# Designing a minibinder for a cupin type-2 domain-containing protein

Target, a cupin type-2 domain-containing protein: MEQESANFQFENGIEWEDLGGGVRRQIMGYNDDIMMVKVRFETGGVGAPHTHPHSQVTYVASGIFKFTTDGETQIVRAGDGVYMKPGVLHGCECLEAGVVIDTFTPLRKDFL

Starting minibinder: MTEEEKEEIKREFLYRAARYRIKKGERKDVSAQAKQVASIALPEDQELVIRLFIESFYKALDEWEEEQKKRGKKKR

The predicted pose of the binder on its target:
């Protein structure tokens, strides 16, 4: 069975999923091949380190983050991108409240 | 990267997550918090994250309590 979202995702019409610890998430579109997710962090919020077989790119829409991927840590801020290759351990800490946009291929089916 | 190195990185992040929550007053229901933290991981990986978060939480809580004792306790 294929998974597919509507064509448009309007922020004000979608409930935020509260992940606790200053982290909230909205799914912003998908099908079986791709998923985009918006994650909002309060200062001090943490994206727990984990791995998955999905390729992931992350765009920093606002704020400042300390991102770790594949054992490398960098400070990233609005306008910056991060690439997570399949299977890599990655996580982040929010240094200044903001938003990241995570895109996965294939979809993170476990979020549905 | 070795599995030992990966686990150390996980503990560092989970410790900071625990410190944030403890500072904000979230000092109870640690199992429920651990499940929230682990939800970003794949289902098959969540048990490890839960265990590491709980360990990190009690380490951070012990340290926070020691810090409170050292402050001399001018409280209102």
């Amino acid at each position: 069975m294929e998974q597919e979202s509507a064509n448009f995702q309007f922020e004000n019409g979608i409930e935020w999923e509260d992940l606790g610890g200053g982290v909230r998430r909205q799914i912003m579109g998908y099908n079986d091949d791709i998923m985009m997710v918006k994650v909002r962090f309060e200062t001090g919020g943490v994206g727990a380190p984990h791995t998955h077989p999905h390729s992931q790119v992350t765009y920093v829409a606002s704020g400042i983050f300390k991102f770790t991927t594949d054992g490398e840590t960098q400070i990233v801020r609005a306008g910056d991108g991060v690439y997570m290759k399949p299977g890599v351990l990655h996580g982040c800490e929010c240094l200044e409240a903001g938003v990241v946009i995570d895109t996965f291929t294939p979809l993170r089916k476990d979020f549905l | 990267m070795t599995e030992e190195e990966k686990e150390e990185i996980k503990r560092e992040f989970l410790y900071r997550a625990a410190r944030y929550r403890i500072k904000k007053g979230e000092r109870k229901d640690v199992s429920a918090q651990a499940k929230q933290v682990a939800s970003i991981a794949l289902p098959e990986d969540q048990e490890l994250v839960i265990r590491l978060f709980i360990e990190s939480f009690y380490k951070a809580l012990d340290e926070w309590e020691e810090e409170q004792k050292k402050r001399g306790k001018k409280k209102r």

The structures and binding effects described here are all predictions, not measurements.

## Helix 1 and the region around binder position 40

Round 1. Do the binder changes Lys6→Trp and Asp45→Tyr make a stronger or a weaker binder than the starting design?

Prediction: A far weaker one. Lys6, in helix 1, rests against target Leu89, while Asp45, in helix 3, only grazes target Thr51. The variant cannot be placed reliably on the target, so contacts do not explain the loss. The starting design remains the parent sequence, the best so far and the basis for the next round.

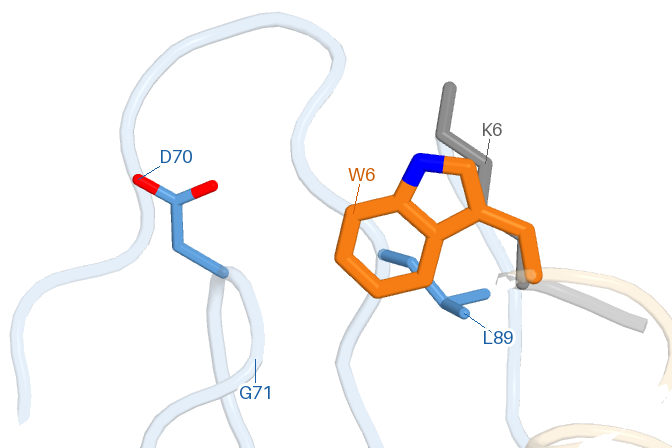
Binder Lys6→Trp near target Asp70, Gly71 and Leu89, with the old side chain gray, the new one orange and target residues blue. Each close-up shows one of several predicted models, with close polar atoms joined by dashes; a bond that most other predictions lack is treated as absent in the text.

Round 2. Up, down or flat: where do Ala17→Leu and Glu26→Asp take binding?

Prediction: Sharply down. Ala17 sits against target Val46, and loop residue Glu26 just brushes target Gly21. Leucine may be too large for alanine's place, but the bound arrangement is uncertain and neither change is isolated. Both are dropped.

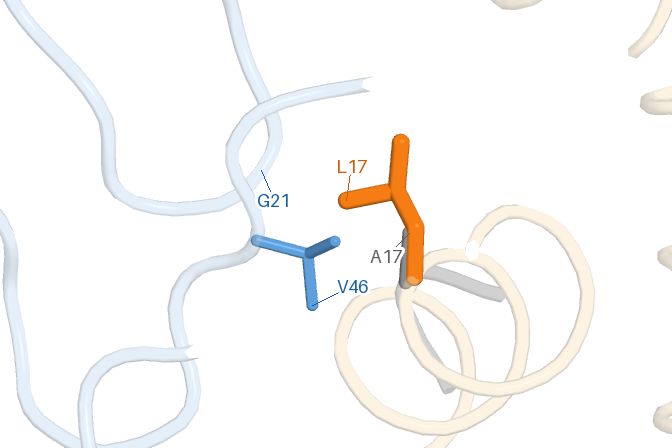
Binder Ala17→Leu beside target Gly21 and Val46.

Round 3. Are Ile40→Lys and Leu42→Pro favourable or unfavourable for binding?

Prediction: Strongly unfavourable. Ile40 packs against target His50, and its backbone hydrogen-bonds to target Arg108. Lysine gives up both contacts, instead touching target Leu19 and bonding to its backbone. Position 42 shifts from target His52 to Thr51, and binder Pro43 leaves target Asp110. The pair seems to displace this binder loop, and the parent sequence stands.

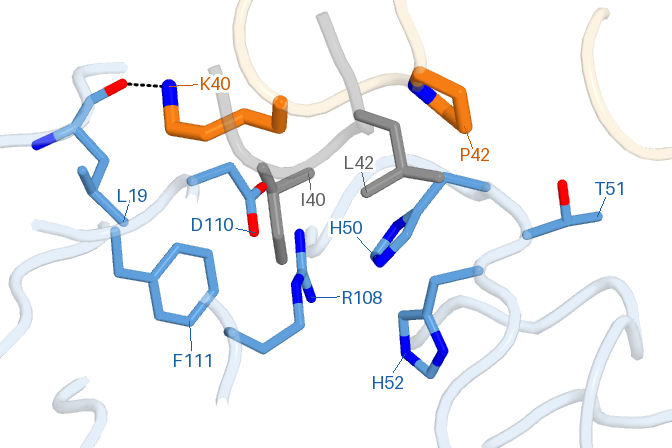
Binder Ile40→Lys and Leu42→Pro with target Leu19, His50, Thr51, His52 and Arg108.

Round 4. Do Lys10→Ile and Arg16→Phe improve recognition of the target?

Prediction: No, recognition worsens. Position 10 keeps target Leu89 but loses Pro49. Phe16 lies against target Glu93 without arginine's salt bridge, a loss that may outweigh removing a positive charge near target Lys66. Either change could be responsible, and neither is kept.

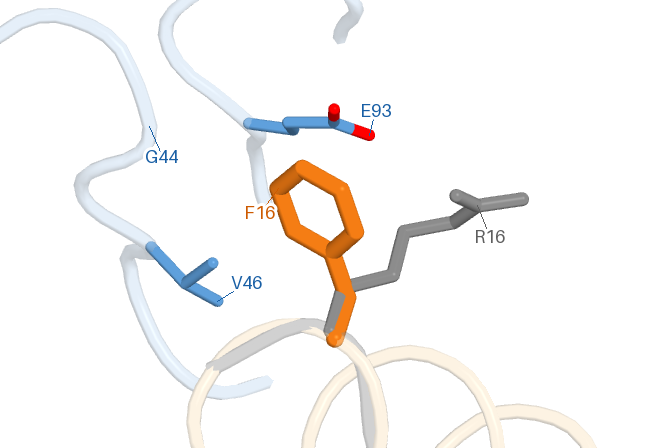
Binder Arg16→Phe near target Gly44, Val46 and Glu93.

## The loop facing target His50 and His52

Round 5. On a budget that covers only improved binders, does Ile40→Asn qualify?

Prediction: It doesn't; binding goes down. Asparagine keeps the backbone hydrogen bond to target Arg108 but loses the packing against target His50. This suggests that isoleucine's nonpolar side chain contributes in its own right. Ile40 stays.

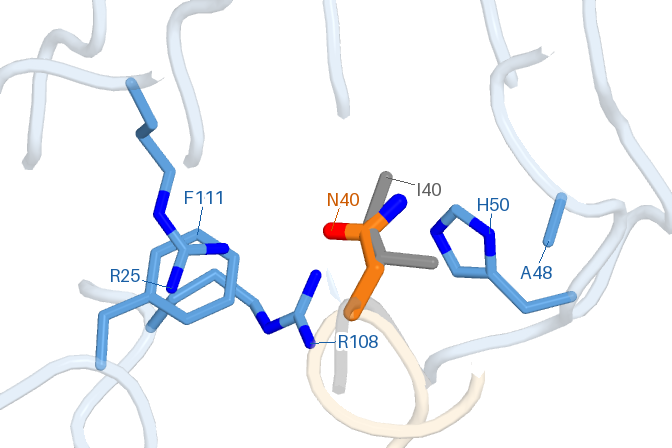
Binder Ile40→Asn among target Ala48, His50, Arg108 and Phe111.

Round 6. Is the Pro43→Gln variant stronger or weaker than the parent sequence?

Prediction: Neither; it binds about equally. Proline touches target Asp110, whereas glutamine finds no lasting partner. Elsewhere, binder Leu14 meets target Pro49. The proline contact appears dispensable, but the change is not adopted.

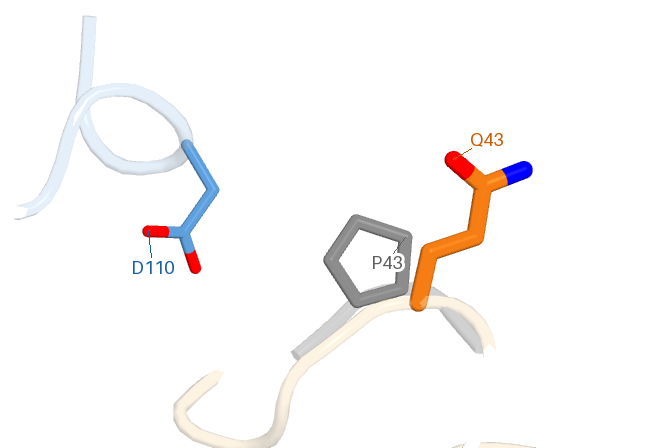
Binder Pro43→Gln beside target Asp110.

Round 7. With Arg21→His and Leu42→Tyr, is binding up, down or flat?

Prediction: Down. Arg21 hydrogen-bonds to the backbone of target Leu19 and Gly20 and lies against Gly20 and Gly21; histidine touches and bonds to Gly21 alone. Tyr42 extends beyond target His52 to Pro53, His54 and Asp110. Despite that wider reach, the pair is discarded.

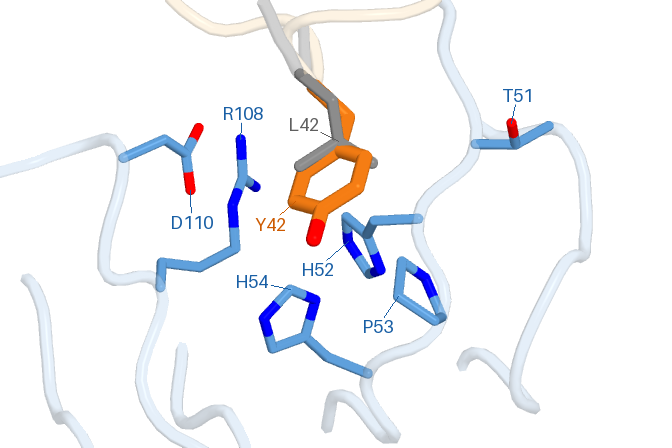
Binder Leu42→Tyr with target His52, Pro53, His54 and Asp110.

Round 8. Is Leu42→Met favourable or unfavourable?

Prediction: Neither; it looks neutral. Like tyrosine, methionine keeps target His52 and adds Pro53, His54 and Asp110. Covering more of this patch apparently earns little, so the parent sequence is unchanged.

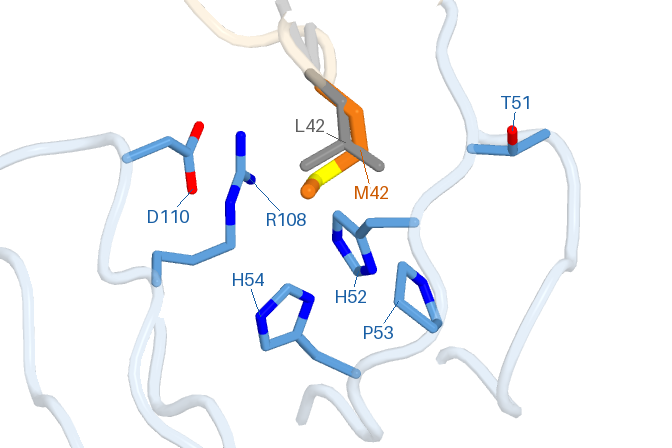
Binder Leu42→Met with target His52, Pro53, His54 and Asp110.

## The surface around target Gly21, Val46 and Pro49

Round 9. Do Lys10→Met and Arg21→Tyr confer better recognition?

Prediction: Yes, recognition improves. Met10 keeps lysine's contacts with target Pro49 and Leu89, nonpolar partners that may prefer an uncharged neighbour. Tyr21 trades arginine's bonds to target Leu19 and Gly20 for one to the backbone of Gly21, which it also rests against. Binder Leu14 gains target Pro49, and binder Gln36 bonds to the backbone of target Asp18. The credit cannot be divided, and both changes enter the parent sequence.

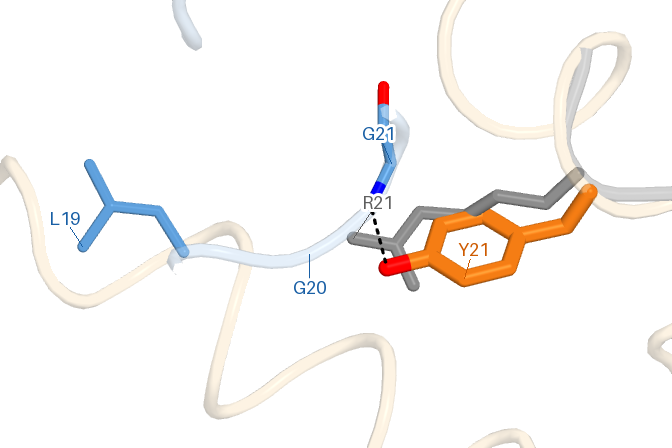
Binder Arg21→Tyr beside target Leu19, Gly20 and Gly21.

Round 10. If only gains in binding merit the expense, do Leu14→Ala and Ala17→Val qualify?

Prediction: They don't; binding falls steeply. Shortening Leu14 removes its contact with target Pro49. Val17 still meets target Val46, but brings a branched side chain where alanine has only a methyl group. Lost packing, crowding or both could be at work. Neither change is kept.

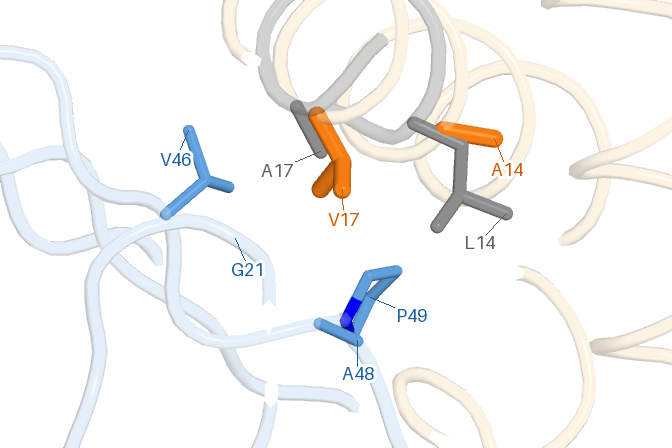
Binder Leu14→Ala and Ala17→Val with target Gly21, Val46, Ala48 and Pro49.

Round 11. Do Val37→Trp and Leu42→Tyr give a stronger binder or a weaker one?

Prediction: A weaker one. Val37, in helix 2, scarcely reaches target Leu19 and Ala48. Trp37 presses against target Val46 and Ala48 and hydrogen-bonds to the backbone of Leu19 and Val46. Tyr42 again spreads from target His52 onto its neighbours. However, binder Ile40 loses target His50, so the added bulk may disturb the existing fit. The parent sequence stands.

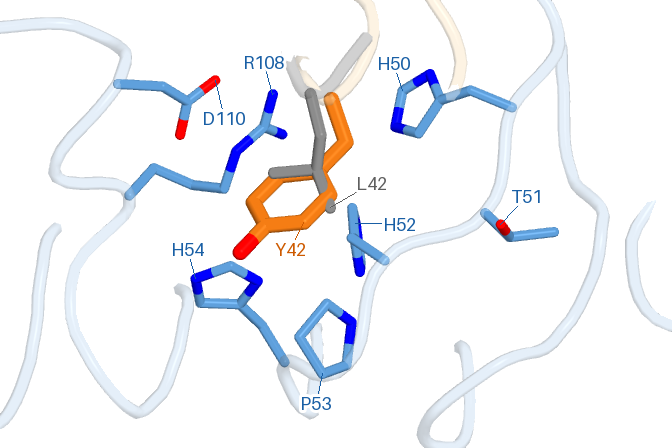
Binder Leu42→Tyr near target His50, His52, Pro53, His54 and Asp110.

Round 12. Up, down or flat: what follows from Phe13→Leu and Tyr21→His?

Prediction: Up. Leu13 retains target Val46, Pro49, Gly91 and Cys92 but loses Thr68. His21 stays against target Gly21 without tyrosine's hydrogen bond, and binder Met1 regains target Asp70. These contacts do not readily explain the gain. Both changes are carried forward.

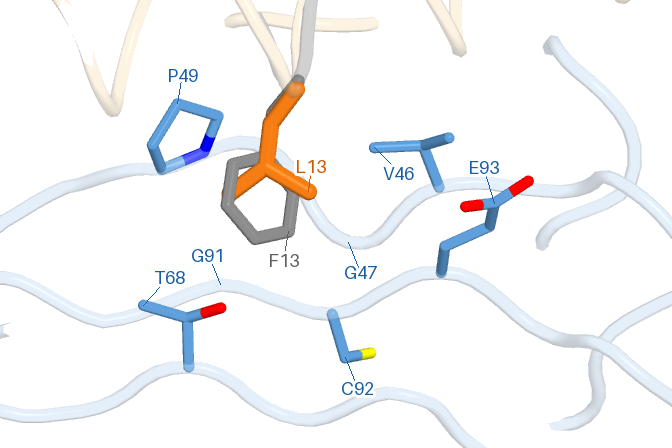
Binder Phe13→Leu among target Val46, Pro49, Thr68, Gly91 and Cys92.

Round 13. Does Tyr20→Phe count as favourable or unfavourable?

Prediction: Neither; binding is about the same. Removing the hydroxyl costs a hydrogen bond to target Glu42, but the ring stays on target Gly21, Gly22 and Gly44 and adds packing with Glu42 and Gly45. Glycines leave backbone exposed to a flat ring, which may matter more here than the bond. Tyr20 remains.

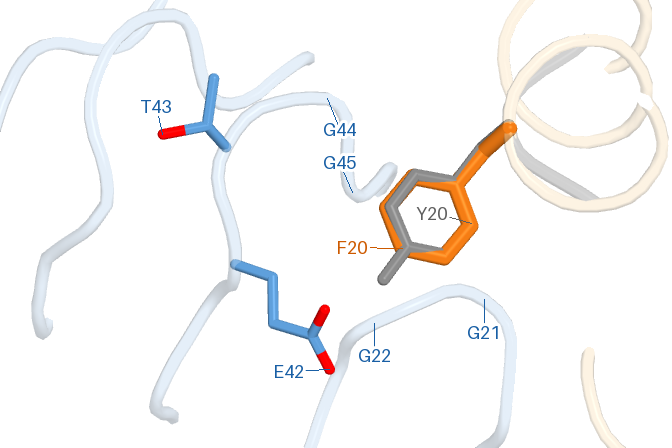
Binder Tyr20→Phe with target Gly21, Gly22, Glu42, Gly44 and Gly45.

Round 14. Is the target better recognised with Lys24→His and Ile40→Tyr?

Prediction: No, recognition worsens greatly. His24 loses lysine's salt bridge to target Glu42, which also loses its hydrogen bond from binder Tyr20. Tyr40 keeps target His50 and Arg108, exchanges Ala48 for Leu19 and Phe111, and hydrogen-bonds to target Asp102. The cause could be the lost charge pair or the larger ring, and both changes are dropped.

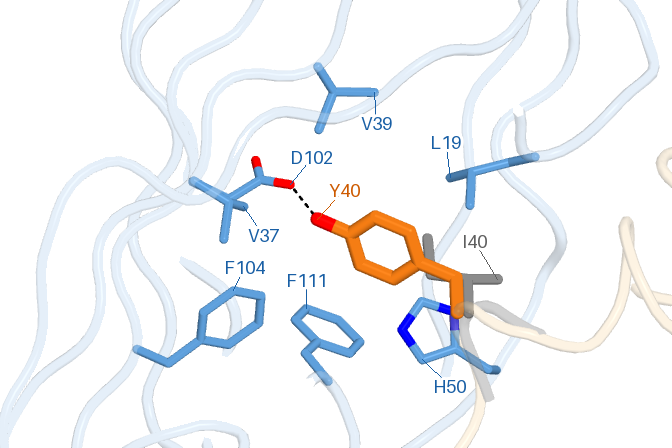
Binder Ile40→Tyr among target Leu19, His50, Asp102 and Phe111.

Round 15. With funds only for improved binding, does Leu13→Tyr qualify?

Prediction: It qualifies; binding goes up. Tyrosine keeps leucine's partners and adds target Lys66, Thr68 and Glu93. It hydrogen-bonds to the backbone of target Lys66 and Thr68 and to the Thr68 side chain. A ring with a polar tip probably suits this site by covering nonpolar surface while reaching the strand's polar groups. Tyr13 joins the parent sequence.

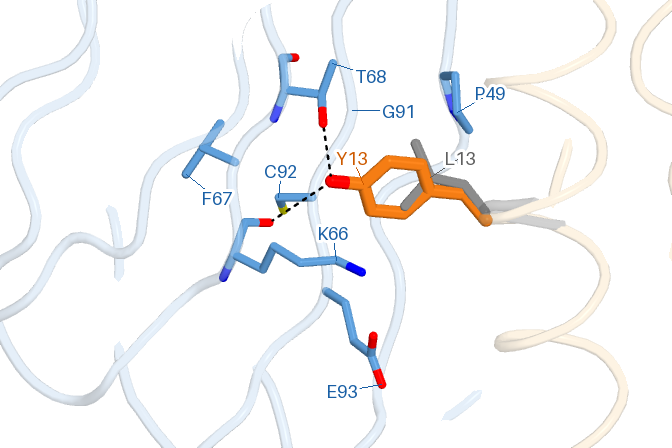
Binder Leu13→Tyr with target Pro49, Lys66, Thr68, Gly91, Cys92 and Glu93.

Round 16. Does Ala17→Val alone make the binder stronger or weaker?

Prediction: Much weaker. Position 17 still touches target Val46, but binder Tyr13 loses its bond to the backbone of target Thr68, and both Tyr13 and Arg16 lose packing against target Glu93. Valine plausibly wedges helix 1 out of position, and it also favours helices less than alanine does. Ala17 stays.

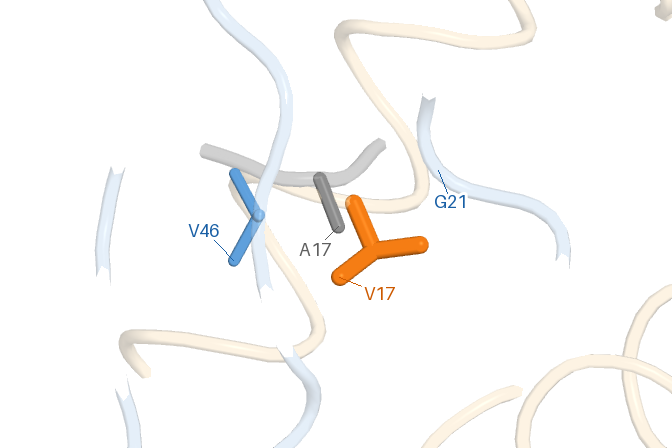
Binder Ala17→Val beside target Gly21 and Val46.

## The whole interface

The best design carries Lys10→Met, Phe13→Tyr and Arg21→His. It is predicted to bind far better than the starting design, with a confidently modelled interface.

Its sequence: MTEEEKEEIMREYLYRAARYHIKKGERKDVSAQAKQVASIALPEDQELVIRLFIESFYKALDEWEEEQKKRGKKKR

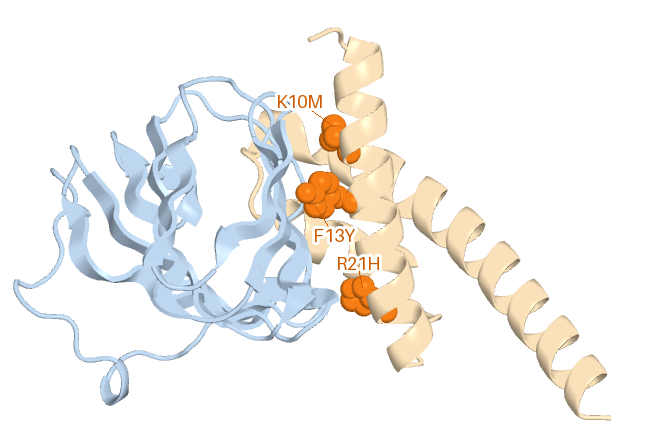
The final complex, with the target pale blue, the binder pale orange and side chains that differ from the start as orange spheres.

What does this target want from a binder?

The predictions favour a closely seated helix 1, with tyrosine at position 13 bonding to target Lys66 and Thr68, and a small alanine at 17 against target Val46. Either tyrosine or phenylalanine at 20 can cover the target's glycines. Binder Met10, His21 and the Arg16 salt bridge to target Glu93 also belong to the favoured arrangement, though their support comes only from paired changes. In the binder loop, isoleucine is preferred at 40, with its side chain on target His50 and its backbone bonded to target Arg108.

The predictions argue against enlarging Ala17 or replacing Ile40 with asparagine. Less certainly, they disfavour lysine or tyrosine at 40, large rings at 37 and 42, and removing the salt bridges to target Glu42 and Glu93. Methionine at 42 and glutamine at 43 are tolerated without benefit, and extra contacts alone do not ensure better predicted binding.